Engineer: The surface this nanobody covers is a set of strands and flanking loops, with both charged and hydrophobic side chains, on a DUF736 domain-containing protein from Hyphomicrobiales.

The target sequence is: MASTLATLSRTENGFRGTLSTLTIKAPIAVLENRTKKDGSDEPDFRVIATKNGFEVGAAWTRTTKTSGKEYISVSLTAPEFGKIFANIAQAPGGKEDEYVMIWNPGEN

The starting nanobody is: QLQLVESGGGLVQAGGSMRLSCAASRNVRHLTVGWHRQAPGKQRELVAKIHRTTPYYADSVKGRFTISRDNTKNTVYLQMNSLKVEDTAVYYCAADRPLSREYYWGQGTQVTVSS

Structure prediction before any mutation:
Amino acid sequence: MASTLATLSRTENGFRGTLSTLTIKAPIAVLENRTKKDGSDEPDFRVIATKNGFEVGAAWTRTTKTSGKEYISVSLTAPEFGKIFANIAQAPGGKEDEYVMIWNPGEN
Amino acid sequence: QLQLVESGGGLVQAGGSMRLSCAASRNVRHLTVGWHRQAPGKQRELVAKIHRTTPYYADSVKGRFTISRDNTKNTVYLQMNSLKVEDTAVYYCAADRPLSREYYWGQGTQVTVSS
Repeated sequence: MASTLATLSRTENGFRGTLSTLTIKAPIAVLENRTKKDGSDEPDFRVIATKNGFEVGAAWTRTTKTSGKEYISVSLTAPEFGKIFANIAQAPGGKEDEYVMIWNPGEN
Repeated sequence: QLQLVESGGGLVQAGGSMRLSCAASRNVRHLTVGWHRQAPGKQRELVAKIHRTTPYYADSVKGRFTISRDNTKNTVYLQMNSLKVEDTAVYYCAADRPLSREYYWGQGTQVTVSS
């Protein structure tokens, strides 16, 4: 079962939305790491809770080998929930510039 | 605001080689940059793209074309080997942000492969 953790909008510096779980409702930004050097293991994005600046996660752009389709792989870590994984993709239903962060609850 | 300028196209015999360059007006290290081509009467198609150091190639060019980038020059290259007549097209450089539906496009460079 996959659950939507956030609905996101594109911003100048990445994405913005609200992280919503059973017990959490927090505004977040997914910020591009524009200074990342090639070959580095640094994330392509950092996920920040915008009210207090807490870095709740990191993300990487991936490309499928079969079609070249891009998606964004996300790792979130916080005391409230430990570590969880998700993906950012365009929202279903065809709305332009609307994205979703989808929880991956299975084994990694 | 971002400008992409292609160069290196021209006429080449089948079996030959050619290198295309795409010069960007700004640092594009955070973007996916790639090459598309459009033959007469056909839709524009993806040829190759590179994100950071990871390339992707269309099946029709795998093993023959190599994409690379030099971030110190803000330039992306397409090395085309073993060229075939069916590779004849206008080649466009394109850049986009991850999951973006809007591309920045160059003006194109003609590649003509003669038999």

Analyst: Every structure and every shift in binding here comes from computation, with no measurement to confirm it. Numbering runs sequentially along each chain, without an antibody scheme, and all mutations are in the binder.

Engineer: What does T32K+H51N do to the starting design?

Analyst: Predicted affinity is lower. T32 in CDR1 hydrogen-bonds to target E70, and H51 in CDR2 rests against target T61. The variant cannot be placed reliably, so contacts do not explain the loss. The start remains the incumbent, our best design so far.

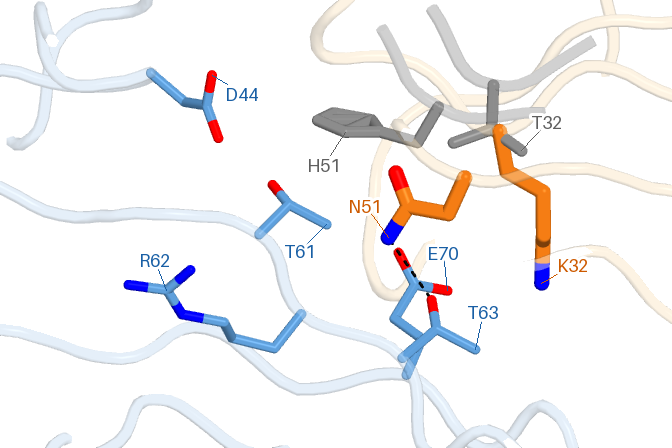
T32K+H51N is shown near target T61 and E70, with old side chains gray, new ones orange and target residues blue. Dashes in these pictures mark polar contacts in a single prediction; a bond that most other predictions lack is treated as absent in the text.

Engineer: And H51R+Y56W, both in CDR2?

Analyst: Predicted binding is essentially unchanged, so the incumbent stays. R51 keeps the contact with target T61 and adds a salt bridge to D44, while W56 covers target S67 and G68 as tyrosine does. The extra charge pair brings no evident net gain.

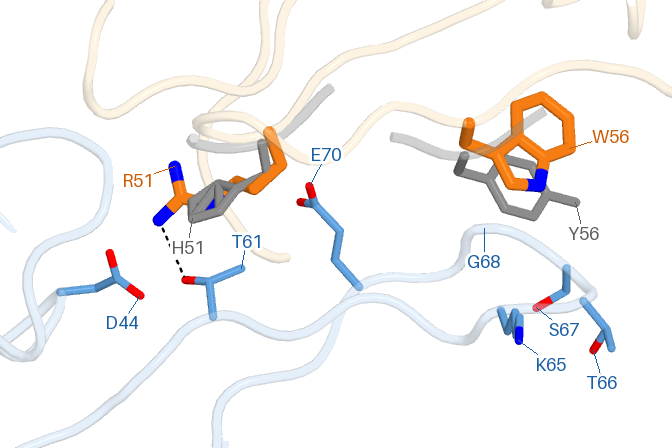
H51R+Y56W appears with target D44, T61, S67 and G68.

Engineer: What about R29G+Y56F?

Analyst: Predicted affinity rises, and this becomes the incumbent. R29 in CDR1 only grazes target K36 and D38, so glycine sacrifices little. F56 keeps target S67 and G68 and reaches T63. Binder R52 gains a salt bridge to target D38, though binder P98 loses target F45. Neither mutation can be credited alone.

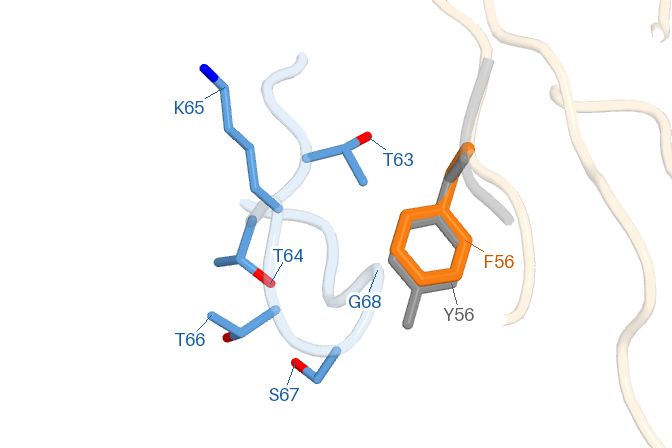
Y56F is shown beside target residues T63 through G68.

Engineer: How does K49L+S100D fare?

Analyst: It is strongly disfavored by the calculation and is dropped. K49 in CDR2 hydrogen-bonds to the target G68 backbone, which leucine's side chain cannot do. S100 in CDR3 merely brushes target R10. Losing that bond may matter, but the variant has no dependable pose.

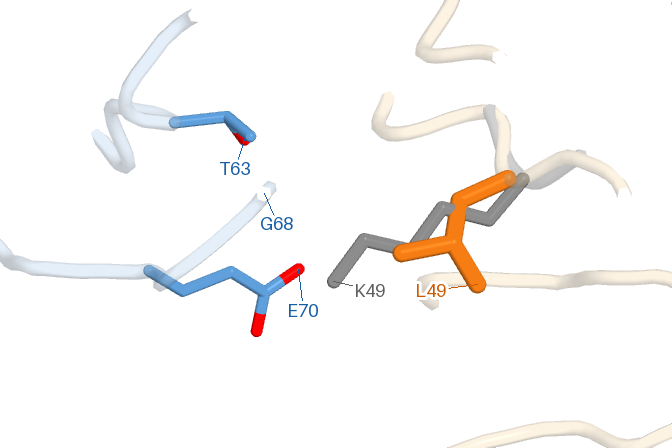
K49L is laid onto the earlier design's pose, near target T63, G68 and E70.

Engineer: What comes of D96T+P98S in CDR3?

Analyst: Predicted affinity is much higher, and both mutations carry forward into the new incumbent. D96 sits near target E70, acid against acid, whereas neutral T96 makes no lasting contact. S98 keeps the backbone hydrogen bond to target R10, adds a bond to T61 and touches F45. Binder L99 also gains target Y71 and A89. Relieved repulsion and a better-seated loop probably contribute, in unknown shares.

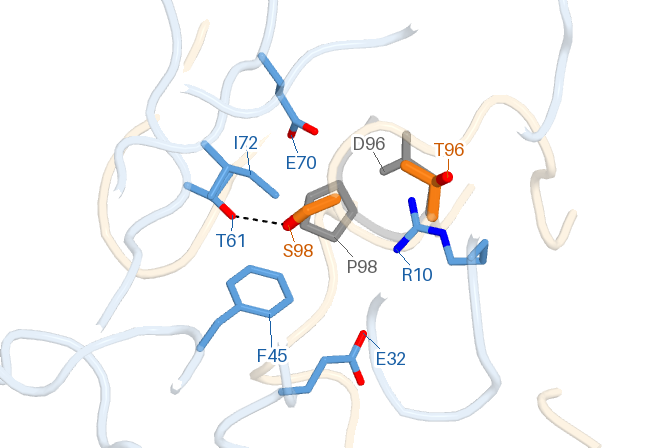
D96T+P98S appears among target R10, F45, T61 and E70.

Engineer: The next step is H51T+R52T, in CDR2.

Analyst: Predicted binding is greatly reduced. T51 still meets target T61. R52, however, forms salt bridges with target D38 and D44 and bonds to the K36 backbone, while T52 only leans on K36. A short, neutral side chain seems ill suited to those acids.

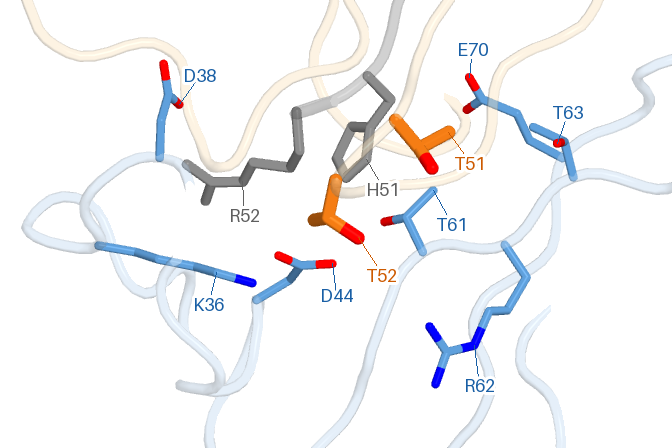
H51T+R52T is shown with target K36, D38, D44 and T61.

Engineer: And H30R+S98P?

Analyst: Predicted affinity falls sharply. H30 in CDR1 lies against target R34; arginine there pairs with target E32 but brings positive charge close to R34. Proline at 98 gives up the hydrogen bond to target T61 and the F45 contact. Either change could be costly.

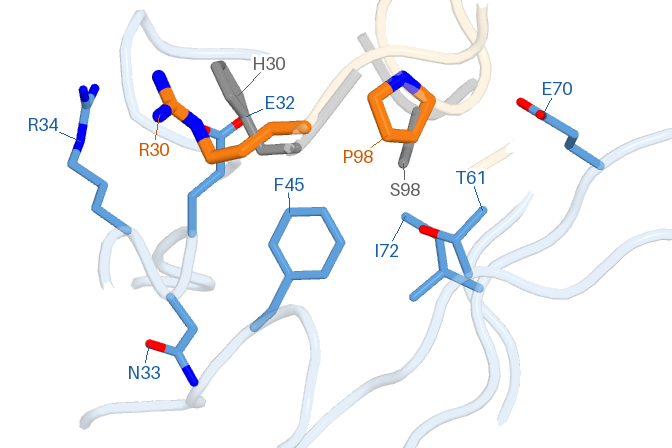
H30R+S98P appears with target E32, R34, F45 and T61.

Engineer: What happens with R52Q+L99I?

Analyst: The pair is predicted to be harmful. Q52 touches target K36 but loses the salt bridges. In CDR3, I99 retains leucine's target neighbors, including I72, I88 and Y99, and adds F15. That makes the missing arginine the likelier cause.

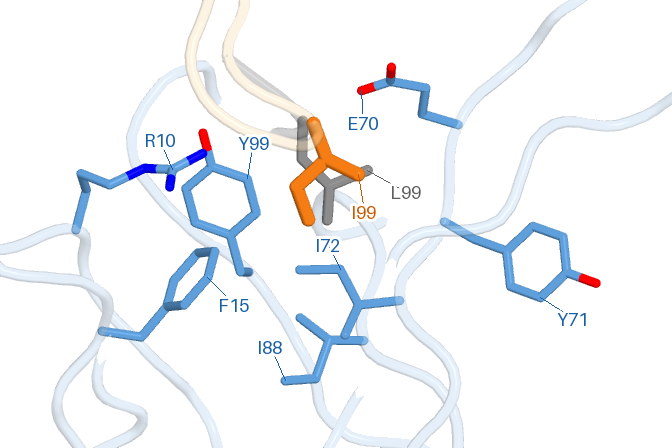
L99I is drawn among target F15, I72, I88 and Y99.

Engineer: How about H30Y+L99G?

Analyst: Predicted affinity is far lower. Y30 keeps target R34 and adds E32. G99 makes a backbone hydrogen bond to target Y99, but all of leucine's packing disappears. Leaving that hydrophobic patch unfilled plausibly explains much of the loss, and glycine may also loosen the loop.

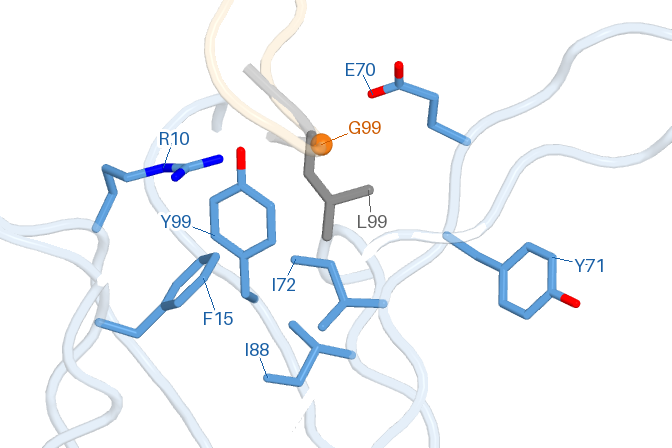
L99G is shown beside target Y71, I72, I88 and Y99.

Engineer: And H51N+L99V?

Analyst: This step is disfavored by the calculation. N51 still contacts target T61. V99 preserves the backbone bond to target E70 but no longer reaches I88 or A89. Valine may be too short, although an effect of N51 cannot be excluded.

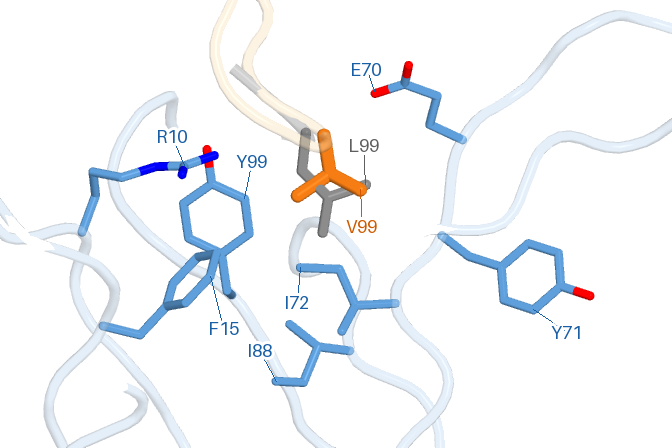
L99V appears with target E70, I72, I88 and Y99.

Engineer: What does R52Y+F56Q do?

Analyst: Predicted binding is much reduced. Y52 bonds to the target N33 backbone and touches K36 and D44, without salt bridges. F56 lies along target K65 through G68, whereas Q56 only skims target T63. Binder T32 and K49 also lose their hydrogen bonds, so the disruption looks widespread.

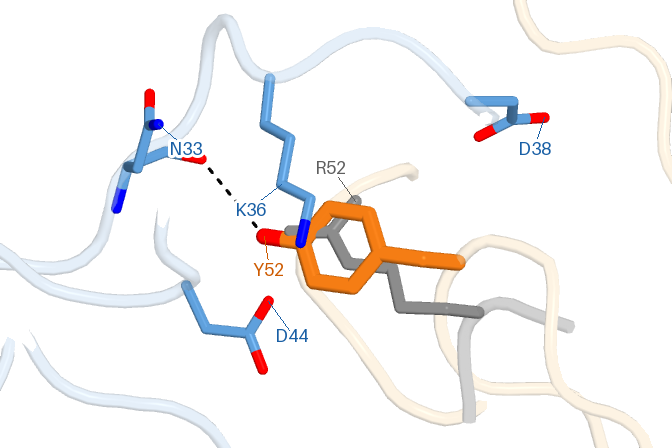
R52Y is shown with target N33, K36, D38 and D44.

Engineer: Next is R52T+R97G.

Analyst: It is predicted to be very harmful. R97 in CDR3 forms a salt bridge with target E32 and hydrogen-bonds to the backbone of T11 and E12. Removing it together with R52 presumably releases separate anchors, but no trustworthy pose shows what remains.

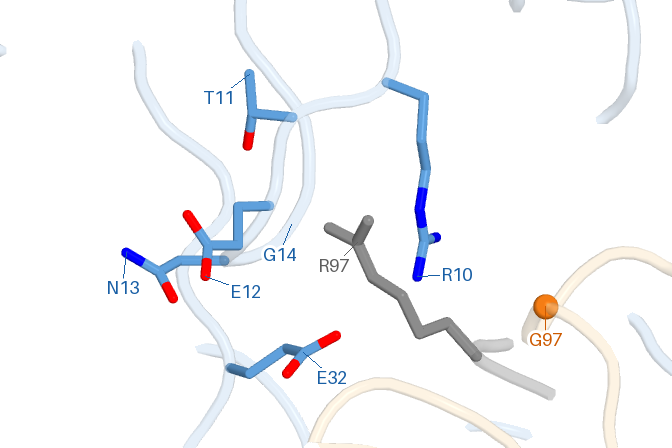
R97G is drawn near target R10, T11, E12 and E32.

Engineer: And R97Y+R101Q, both in CDR3?

Analyst: Predicted affinity falls. Y97 makes only glancing contacts, losing arginine's salt bridge and bonds to the target backbone. Q101 trades packing against target Q90 for a hydrogen bond to it. The contacts point more toward position 97.

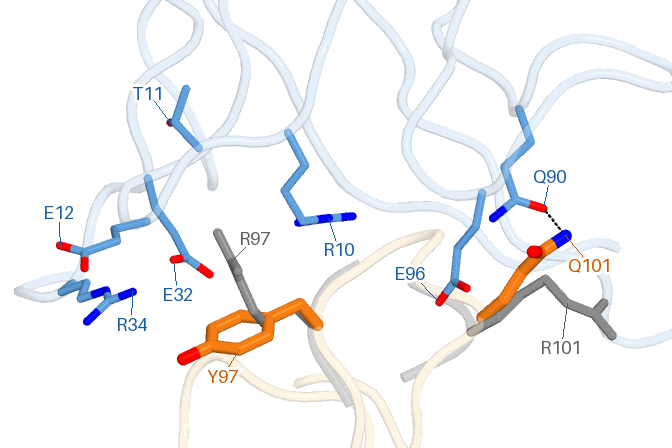
R97Y+R101Q appears with target T11, E12, E32 and Q90.

Engineer: What about H30F+R97V?

Analyst: The calculation strongly disfavors it. F30 holds target R34 and adds E32, while V97 scarcely reaches target R10 and E32. Valine has neither arginine's charge nor its side-chain hydrogen-bond donors, a likely cost, though F30 may share the blame.

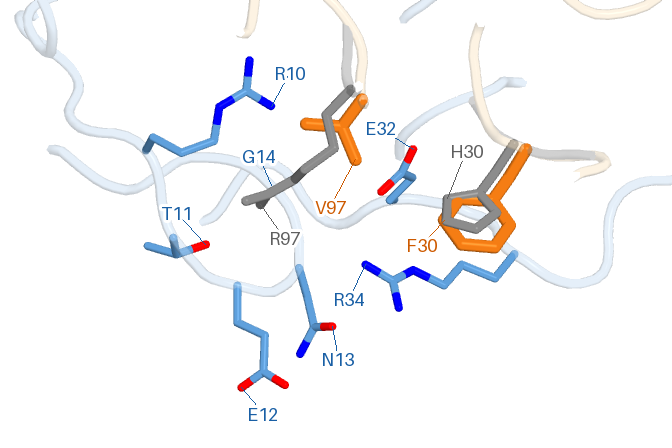
H30F+R97V is shown near target R10, E12, E32 and R34.

Engineer: How does R97Y+L99F compare with the incumbent?

Analyst: Its predicted affinity is much lower. Tyrosine again removes the charge facing target E32, and phenylalanine may be too bulky for leucine's place beside target I72 and I88. That remains conjecture, because the variant's placement is uncertain.

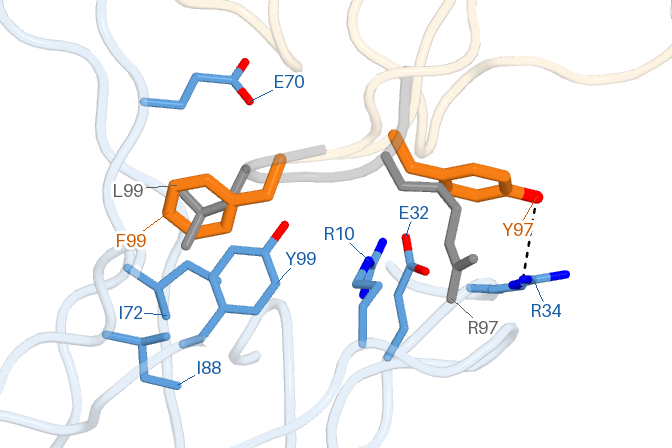
R97Y+L99F appears with target E32, I72, I88 and Y99.

Engineer: And L99I+R101K?

Analyst: The pair is predicted to be harmless, but the incumbent stays. I99 again keeps leucine's contacts and adds target F15. K101 retains target Q90, adds a hydrogen bond to it and reaches E96. This supports the inference that R52Q causes the loss in R52Q+L99I.

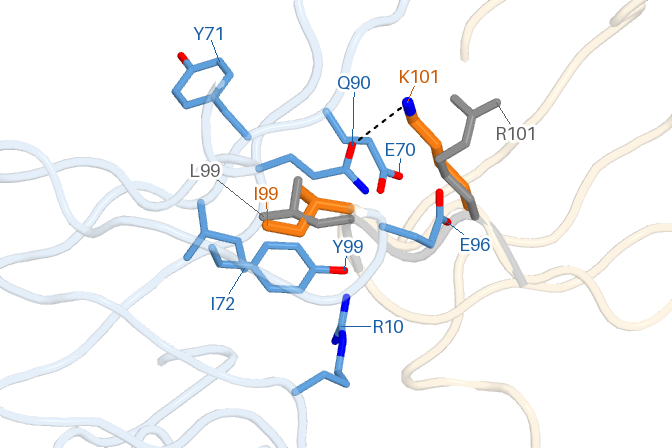
L99I+R101K is shown with target I72, Q90, E96 and Y99.

Engineer: What comes of R52K+S98H?

Analyst: Predicted binding is sharply reduced. K52 keeps the salt bridge to target D44 and bonds to T61, but loses D38 and the bond to the K36 backbone. H98 gains target R62, E70 and Y71 while giving up F45 and serine's bond to T61. Charge alone may not suffice at 52, or histidine may be too large at 98.

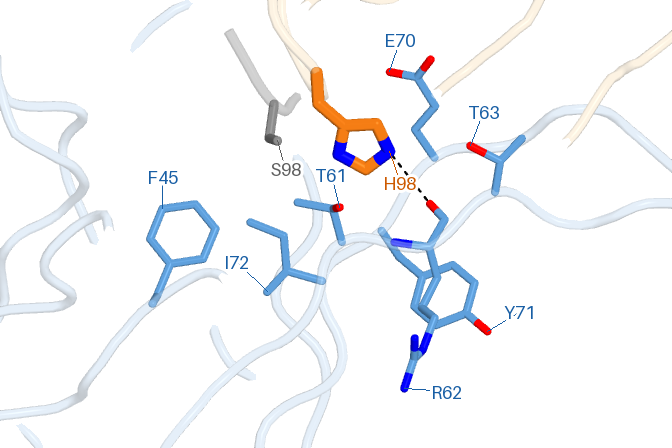
S98H is drawn among target F45, T61, R62, E70 and Y71.

Engineer: Which design comes out best overall?

Analyst: The one carrying R29G+Y56F+D96T+P98S. Its predicted affinity is far higher than the start's, and its interface is modelled with confidence.

Its sequence is: QLQLVESGGGLVQAGGSMRLSCAASRNVGHLTVGWHRQAPGKQRELVAKIHRTTPFYADSVKGRFTISRDNTKNTVYLQMNSLKVEDTAVYYCAATRSLSREYYWGQGTQVTVSS

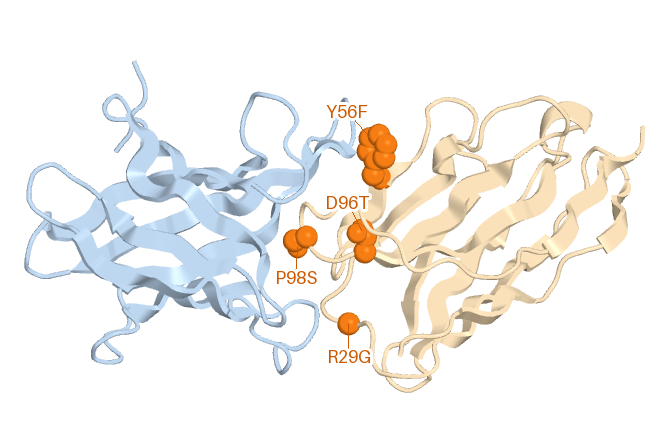
The whole final complex shows the target in pale blue, the binder in pale orange and side chains that differ from the start as orange spheres.

Engineer: So what does this target want from a binder?

Analyst: The predictions favor arginine at binder 52, spanning target D38 and D44, and arginine at 97, engaging target E32 and nearby backbone. At binder 99 they favor leucine or isoleucine against target I72, I88 and Y99. In support, they favor a neutral 96 near target E70, a small hydrogen-bonding serine at 98 and an aromatic ring at 56, with binder H30, T32 and K49 retained.

They disfavor replacing either arginine, shrinking 99 or making it aromatic, placing proline or histidine at 98, and leaving an acid at 96. Since every step pairs mutations, each single-position preference is an inference.